# Designing a minibinder against a DUF2218 protein

The target was a DUF2218 domain-containing protein from Propioniciclava, possibly a single domain of it.

Target sequence: MVSFRSTAVVPTDRAARFGKQLSSHLGRRHGGTWSEEDQRGSVTFEVASATLEASPEALTLTVLTDDPDAVPRFENVVGRHLVRFGRDANFVVTWRRSDGSPGTEQRFDDSEDEHPARPAREGDPAQEEQR

Starting binder, 75 residues: SARRRRRRRRAEEEEEDFDLELFLDELEARDPALAAELYRRFRRENPGPFRNSREFLRAFVRFIRAELARRRAAA

Predicted structure:
């Protein structure tokens, strides 16, 4: 019944390319669409949805869910994957929530040990890339 | 050419890694308690060491997929 919304506006002159690519990637498991006519994508995550809207100057991302605790987690899914697709573009994705609470932020980080979405790697990062 | 094949193979590995990370990120986003439970069980059953983080990620996602498939079959 109550929906929680968060929005990020990401400046880029390649919004349609990234929007189409990200829609296809994020929609791989549960479905996603991209409309060339509307310059807009929609993605379903079972318990959340996202839209991606391209303009000549920005890619606008929206996350919608009925669970307020899930908002920051789905902000991270969408933002983290855009940042990785556009690592050369140095995206910073900053979210603004409709309820006024602080949104999260995703950016490319060259540090190998900073993977917030992967705390499960506490085991052995020191063996990485060595024979 | 060998360099061209290496670049193509490296790009394919990056794409595969993105898919695995999406799978895990989405699971954690929709059901963090289940993700934490599966992580604890995976670590207990697979203490390592793993050669690198990619090997860990592939093994962990394979474990999760198998467990989720078993749960769907039992339903």
């Amino acid at each position: 019944m109550v929906s929680f919304r968060s929005t990020a506006v990401v400046p880029t002159d390649r919004a349609a390319r990234f929007g189409k690519q990200l829609s296809s990637h994020l929609g791989r498991r549960h479905g996603g669409t991209w409309s060339e006519e509307d310059q807009r994508g929609s993605v379903t995550f079972e318990v959340a949805s996202a839209t991606l809207e391209a303009s000549p100057e920005a890619l606008t991302l929206t996350v919608l869910t009925d669970d307020p605790d899930a908002v920051p987690r789905f902000e991270n899914v969408v933002g983290r994957h855009l940042v990785r697709f556009g690592r050369d573009a140095n995206f910073v994705v900053t979210w603004r929530r409709s309820d006024g609470s602080p949104g999260t932020e995703q950016r490319f980080d060259d540090s190998e040990d900073e993977h917030p979405a992967r705390p499960a790697r506490e085991g052995d990062p020191a063996q990485e890339e060595q024979r | 050419s060998a360099r061209r094949r290496r670049r193509r193979r490296r790009a394919e590995e990056e794409e595969e890694d993105f898919d695995l990370e999406l799978f895990l990120d989405e699971l954690e986003a929709r059901d963090p308690a289940l993700a934490a439970e599966l992580y604890r069980r995976f670590r207990r059953e697979n203490p390592g060491p793993f050669r690198n983080s990619r090997e860990f990620l592939r093994a962990f996602v394979r474990f999760i997929r198998a467990e989720l498939a078993r749960r769907r079959a039992a339903a």

The target's site combined nonpolar residues (Leu26, Phe45, Phe74, Val77, Phe85) with histidines and many arginines, and the binder met it mainly through its first helix. All structures and outcomes here were computational predictions, untested by experiment. Each step applied swaps to the reference, the best design up to that point.

Step 1. Variant L22I/Y39D/R43Y was predicted to be a severely compromised binder. Binder Leu22 had rested against target His25, Leu26 and His81, whereas Tyr39 and Arg43 made little or no contact. The variant could not be placed reliably, so disruption of the leucine's fit was only one possible cause.

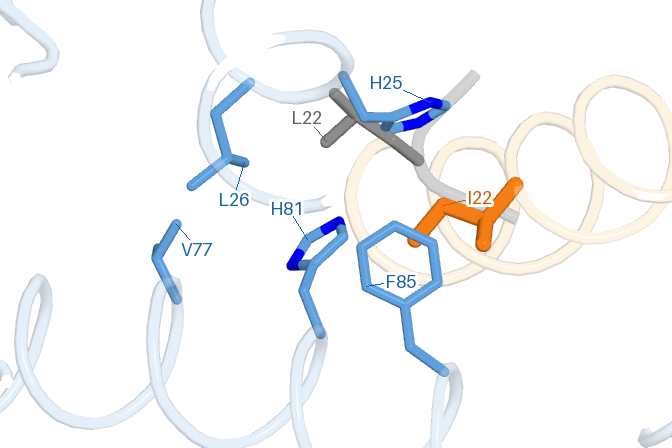
L22I, with the old side chain gray, the new one orange, and target residues including His25, Leu26 and His81 blue. The close-ups each come from a single predicted structure, whose polar contacts are dashed; the text goes by what most predictions agree on, which may be fewer bonds.

Step 2. With F18M/V61A/I64V, predicted association was disfavored relative to the reference. Binder Met18 kept the phenylalanine's contacts with target Arg84 and Phe85 and added His81, but binder Asp19 stopped packing against target Arg28. The other swaps shrank third-helix side chains outside the interface, perhaps loosening the binder's core.

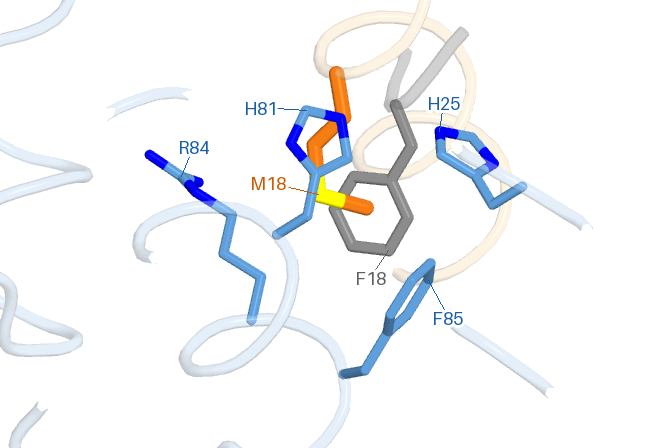
F18M beside target His81, Arg84 and Phe85.

Step 3. The prediction for F18M/L24I/S53R was enhanced binding, and this became the reference. The flexible binder Met18 reached target His25 and His81 as well as Arg84 and Phe85. Binder Ile24 made no lasting contact, and Arg53 lay near like-charged target Arg80 and Arg84. Since F18M also appeared in step 2, its companions evidently mattered.

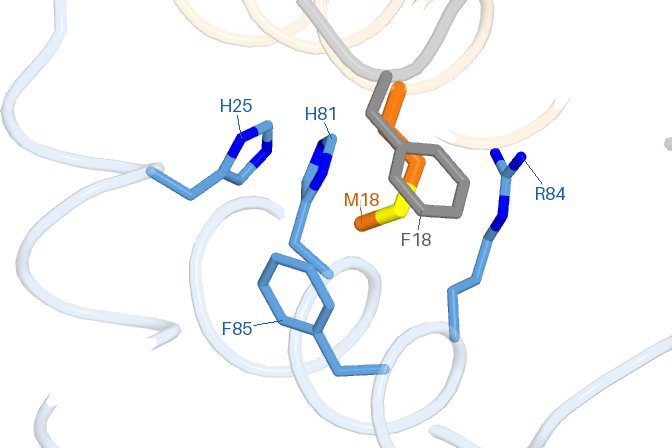
F18M among target His25, His81, Arg84 and Phe85.

Step 4. M18F/E21M/R65E probably made no difference to predicted binding, and the reference stayed. Binder Glu65 replaced a repulsion with a salt bridge to target Arg29. However, Met21 gave up bridges to target Arg80 and Arg84, and Phe18 lost both histidine contacts, so gains and losses may have cancelled.

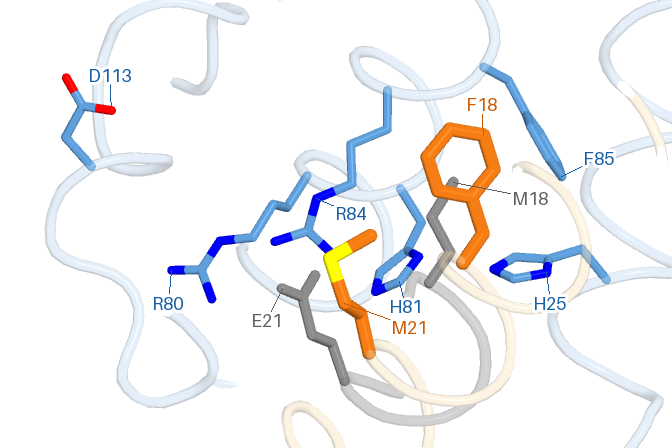
M18F and E21M near target Arg80, Arg84 and Phe85.

Step 5. Once R5P/E26L/R30V was introduced, the modelled binder was neither tighter nor weaker, and the swaps were dropped. Binder Leu26 still touched target Phe45 but lost the hydrogen bond to His30, while Val30 forfeited a salt bridge to target Glu46. Binder Pro5 lay outside the interface. Those polar links appeared dispensable here.

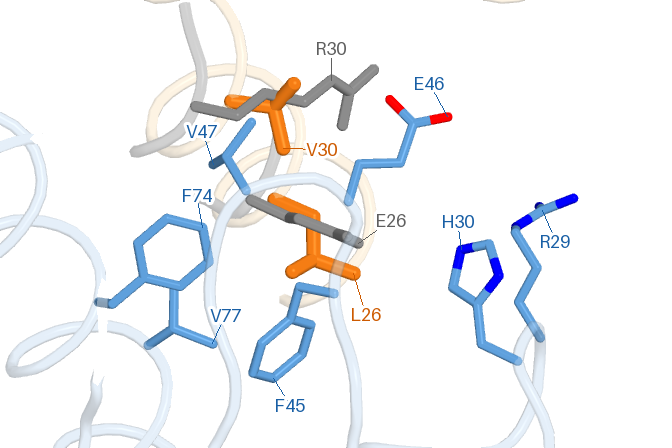
E26L and R30V near target His30, Phe45 and Glu46.

Step 6. E21M/E28Y/A35Y in the binder strengthened predicted binding, giving a new reference. Binder Met21 traded salt bridges for packing against target Arg80 and Arg84. Tyr28 lay against target Arg73, which the glutamate had only grazed, and made a backbone hydrogen bond to it, while Tyr35 reached target Gly123. Arginine offers a flat face and an aliphatic stem, which may explain why uncharged partners suited it.

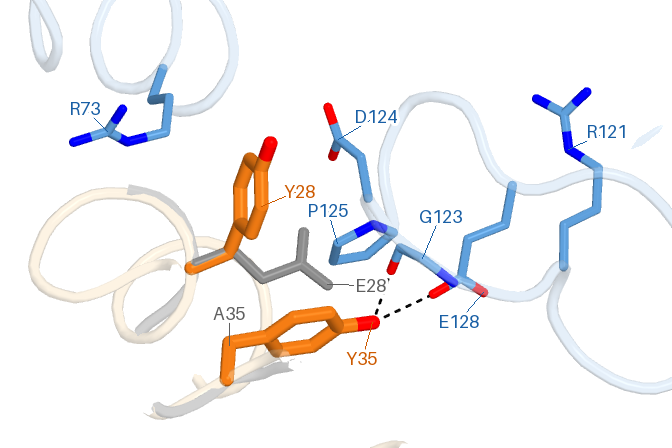
E28Y and A35Y near target Arg73, Gly123 and Pro125.

Step 7. Variant A29L/R30K/P32E behaved in the prediction as a greatly compromised binder. Binder Leu29 added contacts with target Phe45 and Val77, and Glu32 paired with target Arg73, but Lys30 lost the bridge to target Glu46. Binder Glu26 also left target His30 and Phe45, suggesting that the bulkier leucine had displaced it.

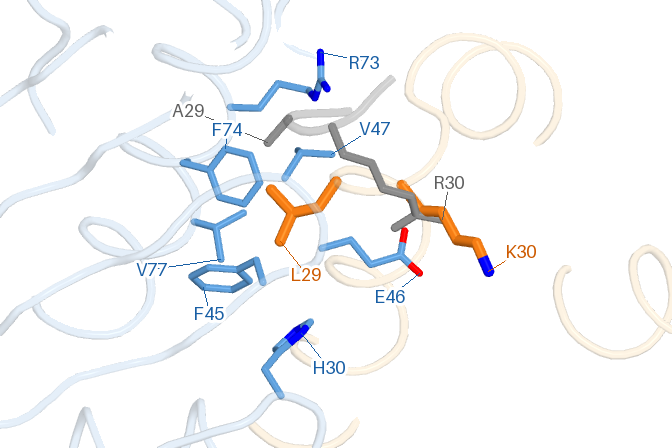
A29L and R30K near target Phe45, Glu46 and Phe74.

Step 8. For the binder carrying E26D/P32A/N52E, computed association was on par with the reference, which was retained. The shorter binder Asp26 preserved polar links to target Arg29 and His30 but no longer reached Phe45. Binder Ala32 still met target Arg73, and Glu52 remained peripheral, consistent with little net change.

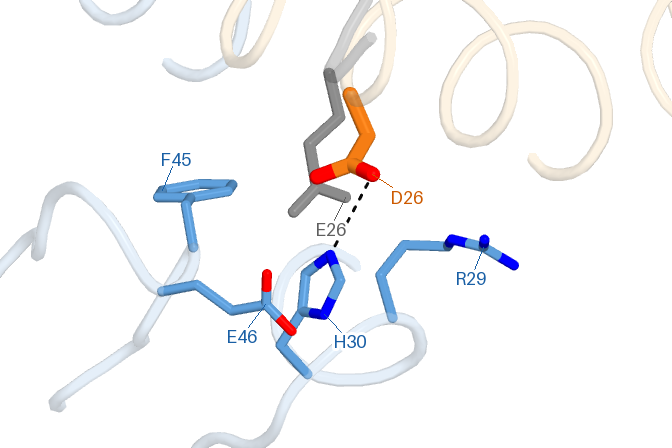
E26D beside target Arg29, His30 and Phe45.

Step 9. The prediction for L22F/F23M/Y39R was reduced binding. Binder Phe22 left target His25 and His81 for Arg29, Phe45 and Val77, perhaps because its ring did not fit the leucine's space. Met23 largely lost contact with target Arg29, and a new salt bridge from Arg39 to target Asp124 did not compensate.

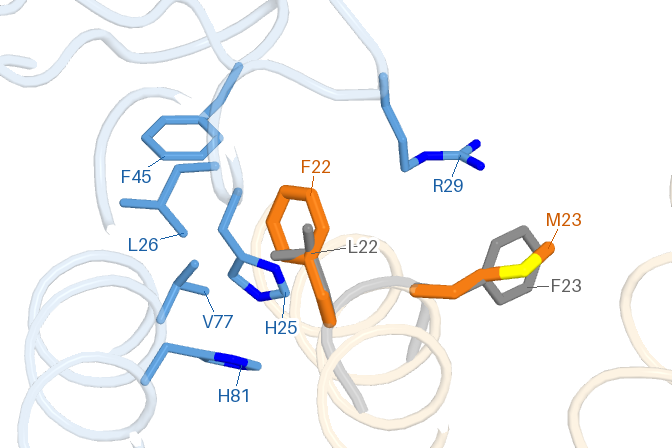
L22F and F23M near target His25, Arg29 and His81.

Step 10. D25E/A29S/Y39Q was expected to impair binding severely. Binder Asp25 had bridged to target Arg80 and hydrogen-bonded to His81, while Ala29 had nestled against target Arg73 and Phe74; Tyr39 was marginal. A longer acid or an added hydroxyl might have spoiled these fits, but no dependable complex emerged to show it.

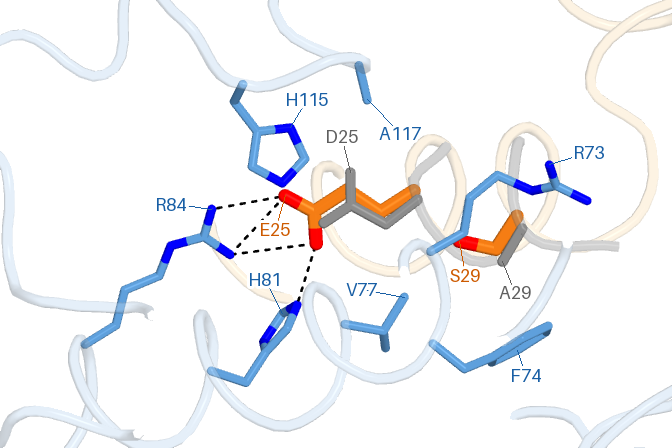
D25E and A29S with target Arg73, Phe74 and His81.

Step 11. Once D17T/E26L/R30Q was introduced, the design became a tighter predicted binder and the new reference. Binder Leu26 exchanged polar links to target Arg29 and His30 for nonpolar packing across Phe45 and Val77. Gln30 replaced the salt bridge to target Glu46 with a hydrogen bond to its backbone, touched Phe74 and removed a repulsion with Arg29. Thr17 surrendered a bridge to target Arg84. Compared with valine in step 5, glutamine may have complemented the leucine better, although the background also differed.

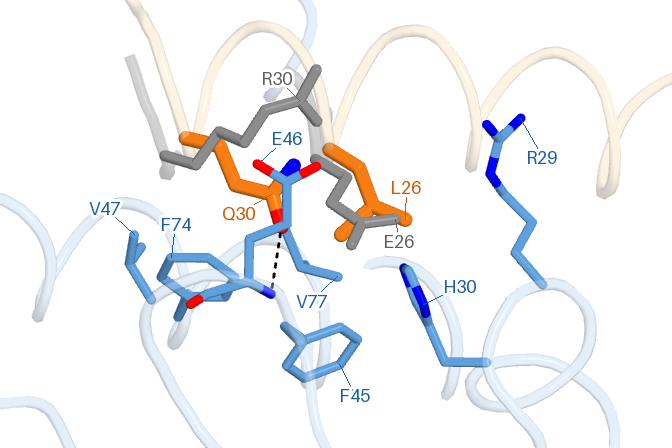
E26L and R30Q near target Phe45, Glu46, Phe74 and Val77.

Step 12. E14Q/Q30F/Y39M in the binder weakened modelled binding. Binder Gln14 lost salt bridges to target Arg84 and Arg87. Phe30 lay against target Phe45, Val47 and Phe74 but could not donate the hydrogen bond to Glu46, and Met39 reached target Glu129. The polar losses plausibly outweighed the added packing.

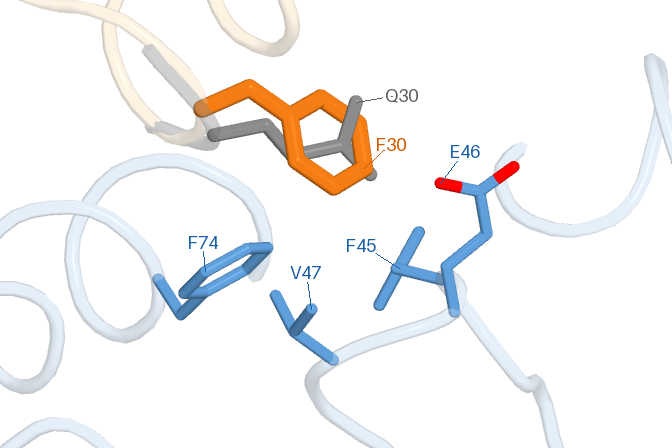
Q30F among target Phe45, Glu46, Val47 and Phe74.

Step 13. Variant E14D/Y28E/Y35V was computed to be a badly compromised binder. Binder Asp14 kept the bridge to target Arg84 but not Arg87, Glu28 scarcely reached target Arg73, and neither it nor Val35 touched target Pro125. Removing both aromatic rings probably contributed.

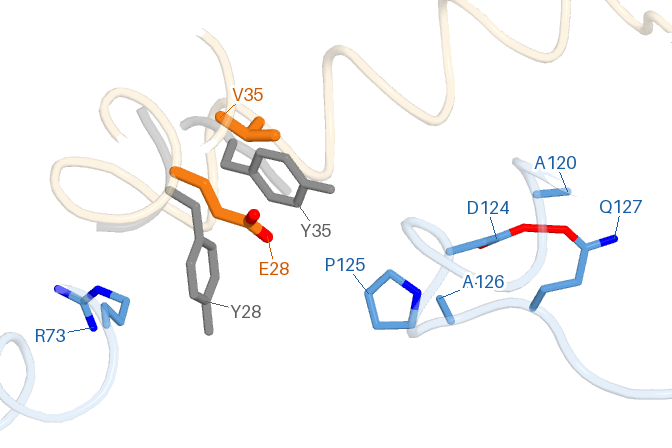
Y28E and Y35V near target Arg73 and Pro125.

Step 14. With E15K/D19L/F56Y, predicted association roughly matched the reference, which stood. Binder Leu19 still leaned on target Arg28 without the salt bridge, Lys15 brought a like charge near that arginine, and Tyr56 made no stable contact. Charge pairing at this edge seemed to matter little.

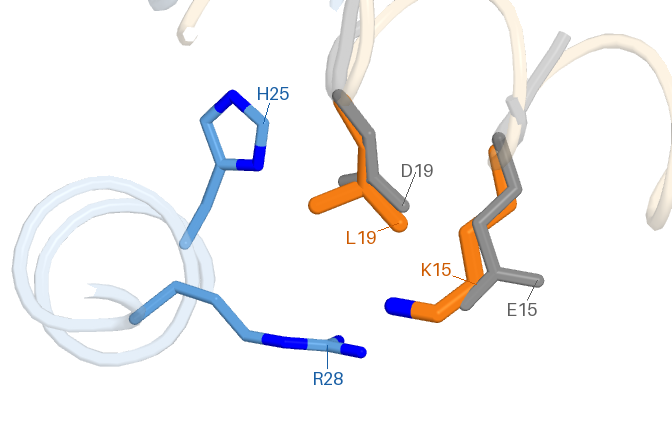
D19L and E15K near target His25 and Arg28.

Step 15. The prediction for P32L/Y35L/F56K was sharply reduced binding. Binder Leu32 still touched target Arg73 and Lys56 reached target Glu129, but Leu35 lost target Pro125. The binder shifted, separating its Met21 from target Arg80 and its Gln30 from target Phe74. Changes in the second helix may thus have unseated the first.

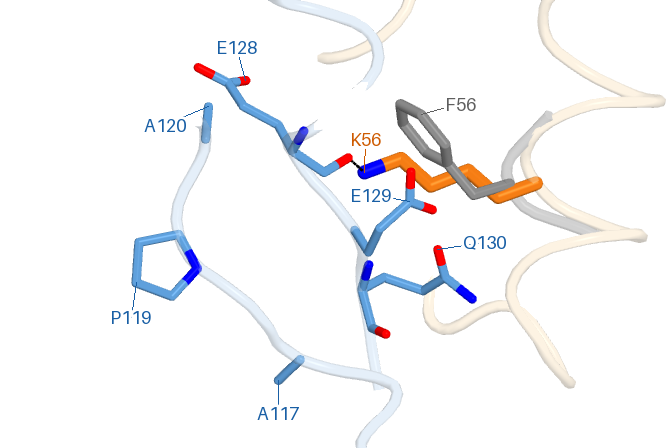
F56K near target Ala117, Ala120 and Glu129.

Step 16. D19P/Y28E/R53S was expected to impair binding. Binder Ser53 exchanged a bridge to target Glu112 and a repulsion with Arg80 for a hydrogen bond to the Asp113 backbone. Glu28 again lost the tyrosine's hold on target Arg73 and Pro125. Pro19 gave up the bridge to target Arg28 and may have strained the first helix.

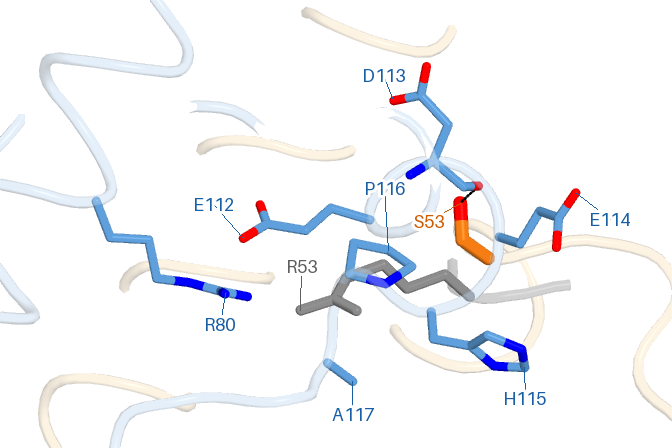
R53S near target Arg80, Glu112 and Asp113.

Step 17. Once T17E/L22V/Y28F was introduced, predicted binding became much weaker. Binder Val22 kept the leucine's partners, Glu17 found none, and Phe28 still touched target Arg73 but lost the backbone hydrogen bond and target Pro125. Binder Met18 left both target histidines, and Glu14 lost its bridge to target Arg84. These modest swaps apparently reseated the helix, though none could be blamed alone.

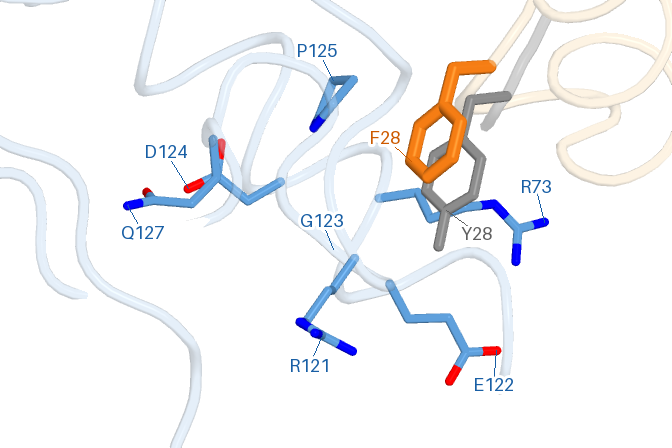
Y28F beside target Arg73 and Pro125.

The best design came from step 11 and was predicted to bind far better than the start. It carried F18M, L24I and S53R from step 3, E21M, E28Y and A35Y from step 6, and D17T, E26L and R30Q.

Final sequence: SARRRRRRRRAEEEEETMDLMLFIDLLYAQDPALYAELYRRFRRENPGPFRNRREFLRAFVRFIRAELARRRAAA

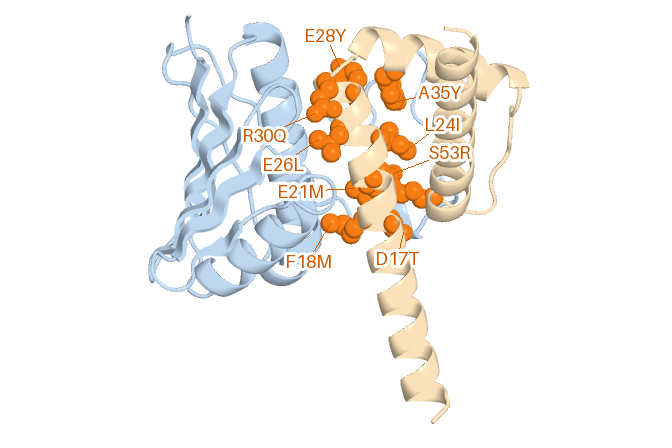
The final complex, with the target pale blue, the binder pale orange, and side chains that differ from the start as orange spheres.

The predictions favored a largely nonpolar face on the binder's first helix: flexible Met18 and Met21 around target His81 and Arg84, Leu22 against target His25, Leu26 and His81, binder Leu26 on target Phe45 and Val77, and small Ala29 against target Arg73 and Phe74. Binder Tyr28 and Tyr35 together covered target Arg73 and Pro125. The favored polar anchors were binder Glu14 for target Arg84 and Arg87, Asp25 for target Arg80 and His81, and Gln30 for the backbone of target Glu46.

Because swaps came in groups, each preference remained an inference. The predictions disfavored every variant that replaced binder Leu22, Asp25 or Ala29, or removed Tyr28 or Tyr35. Despite the site's many arginines, they also argued against gaining salt bridges at the expense of well-fitted packing.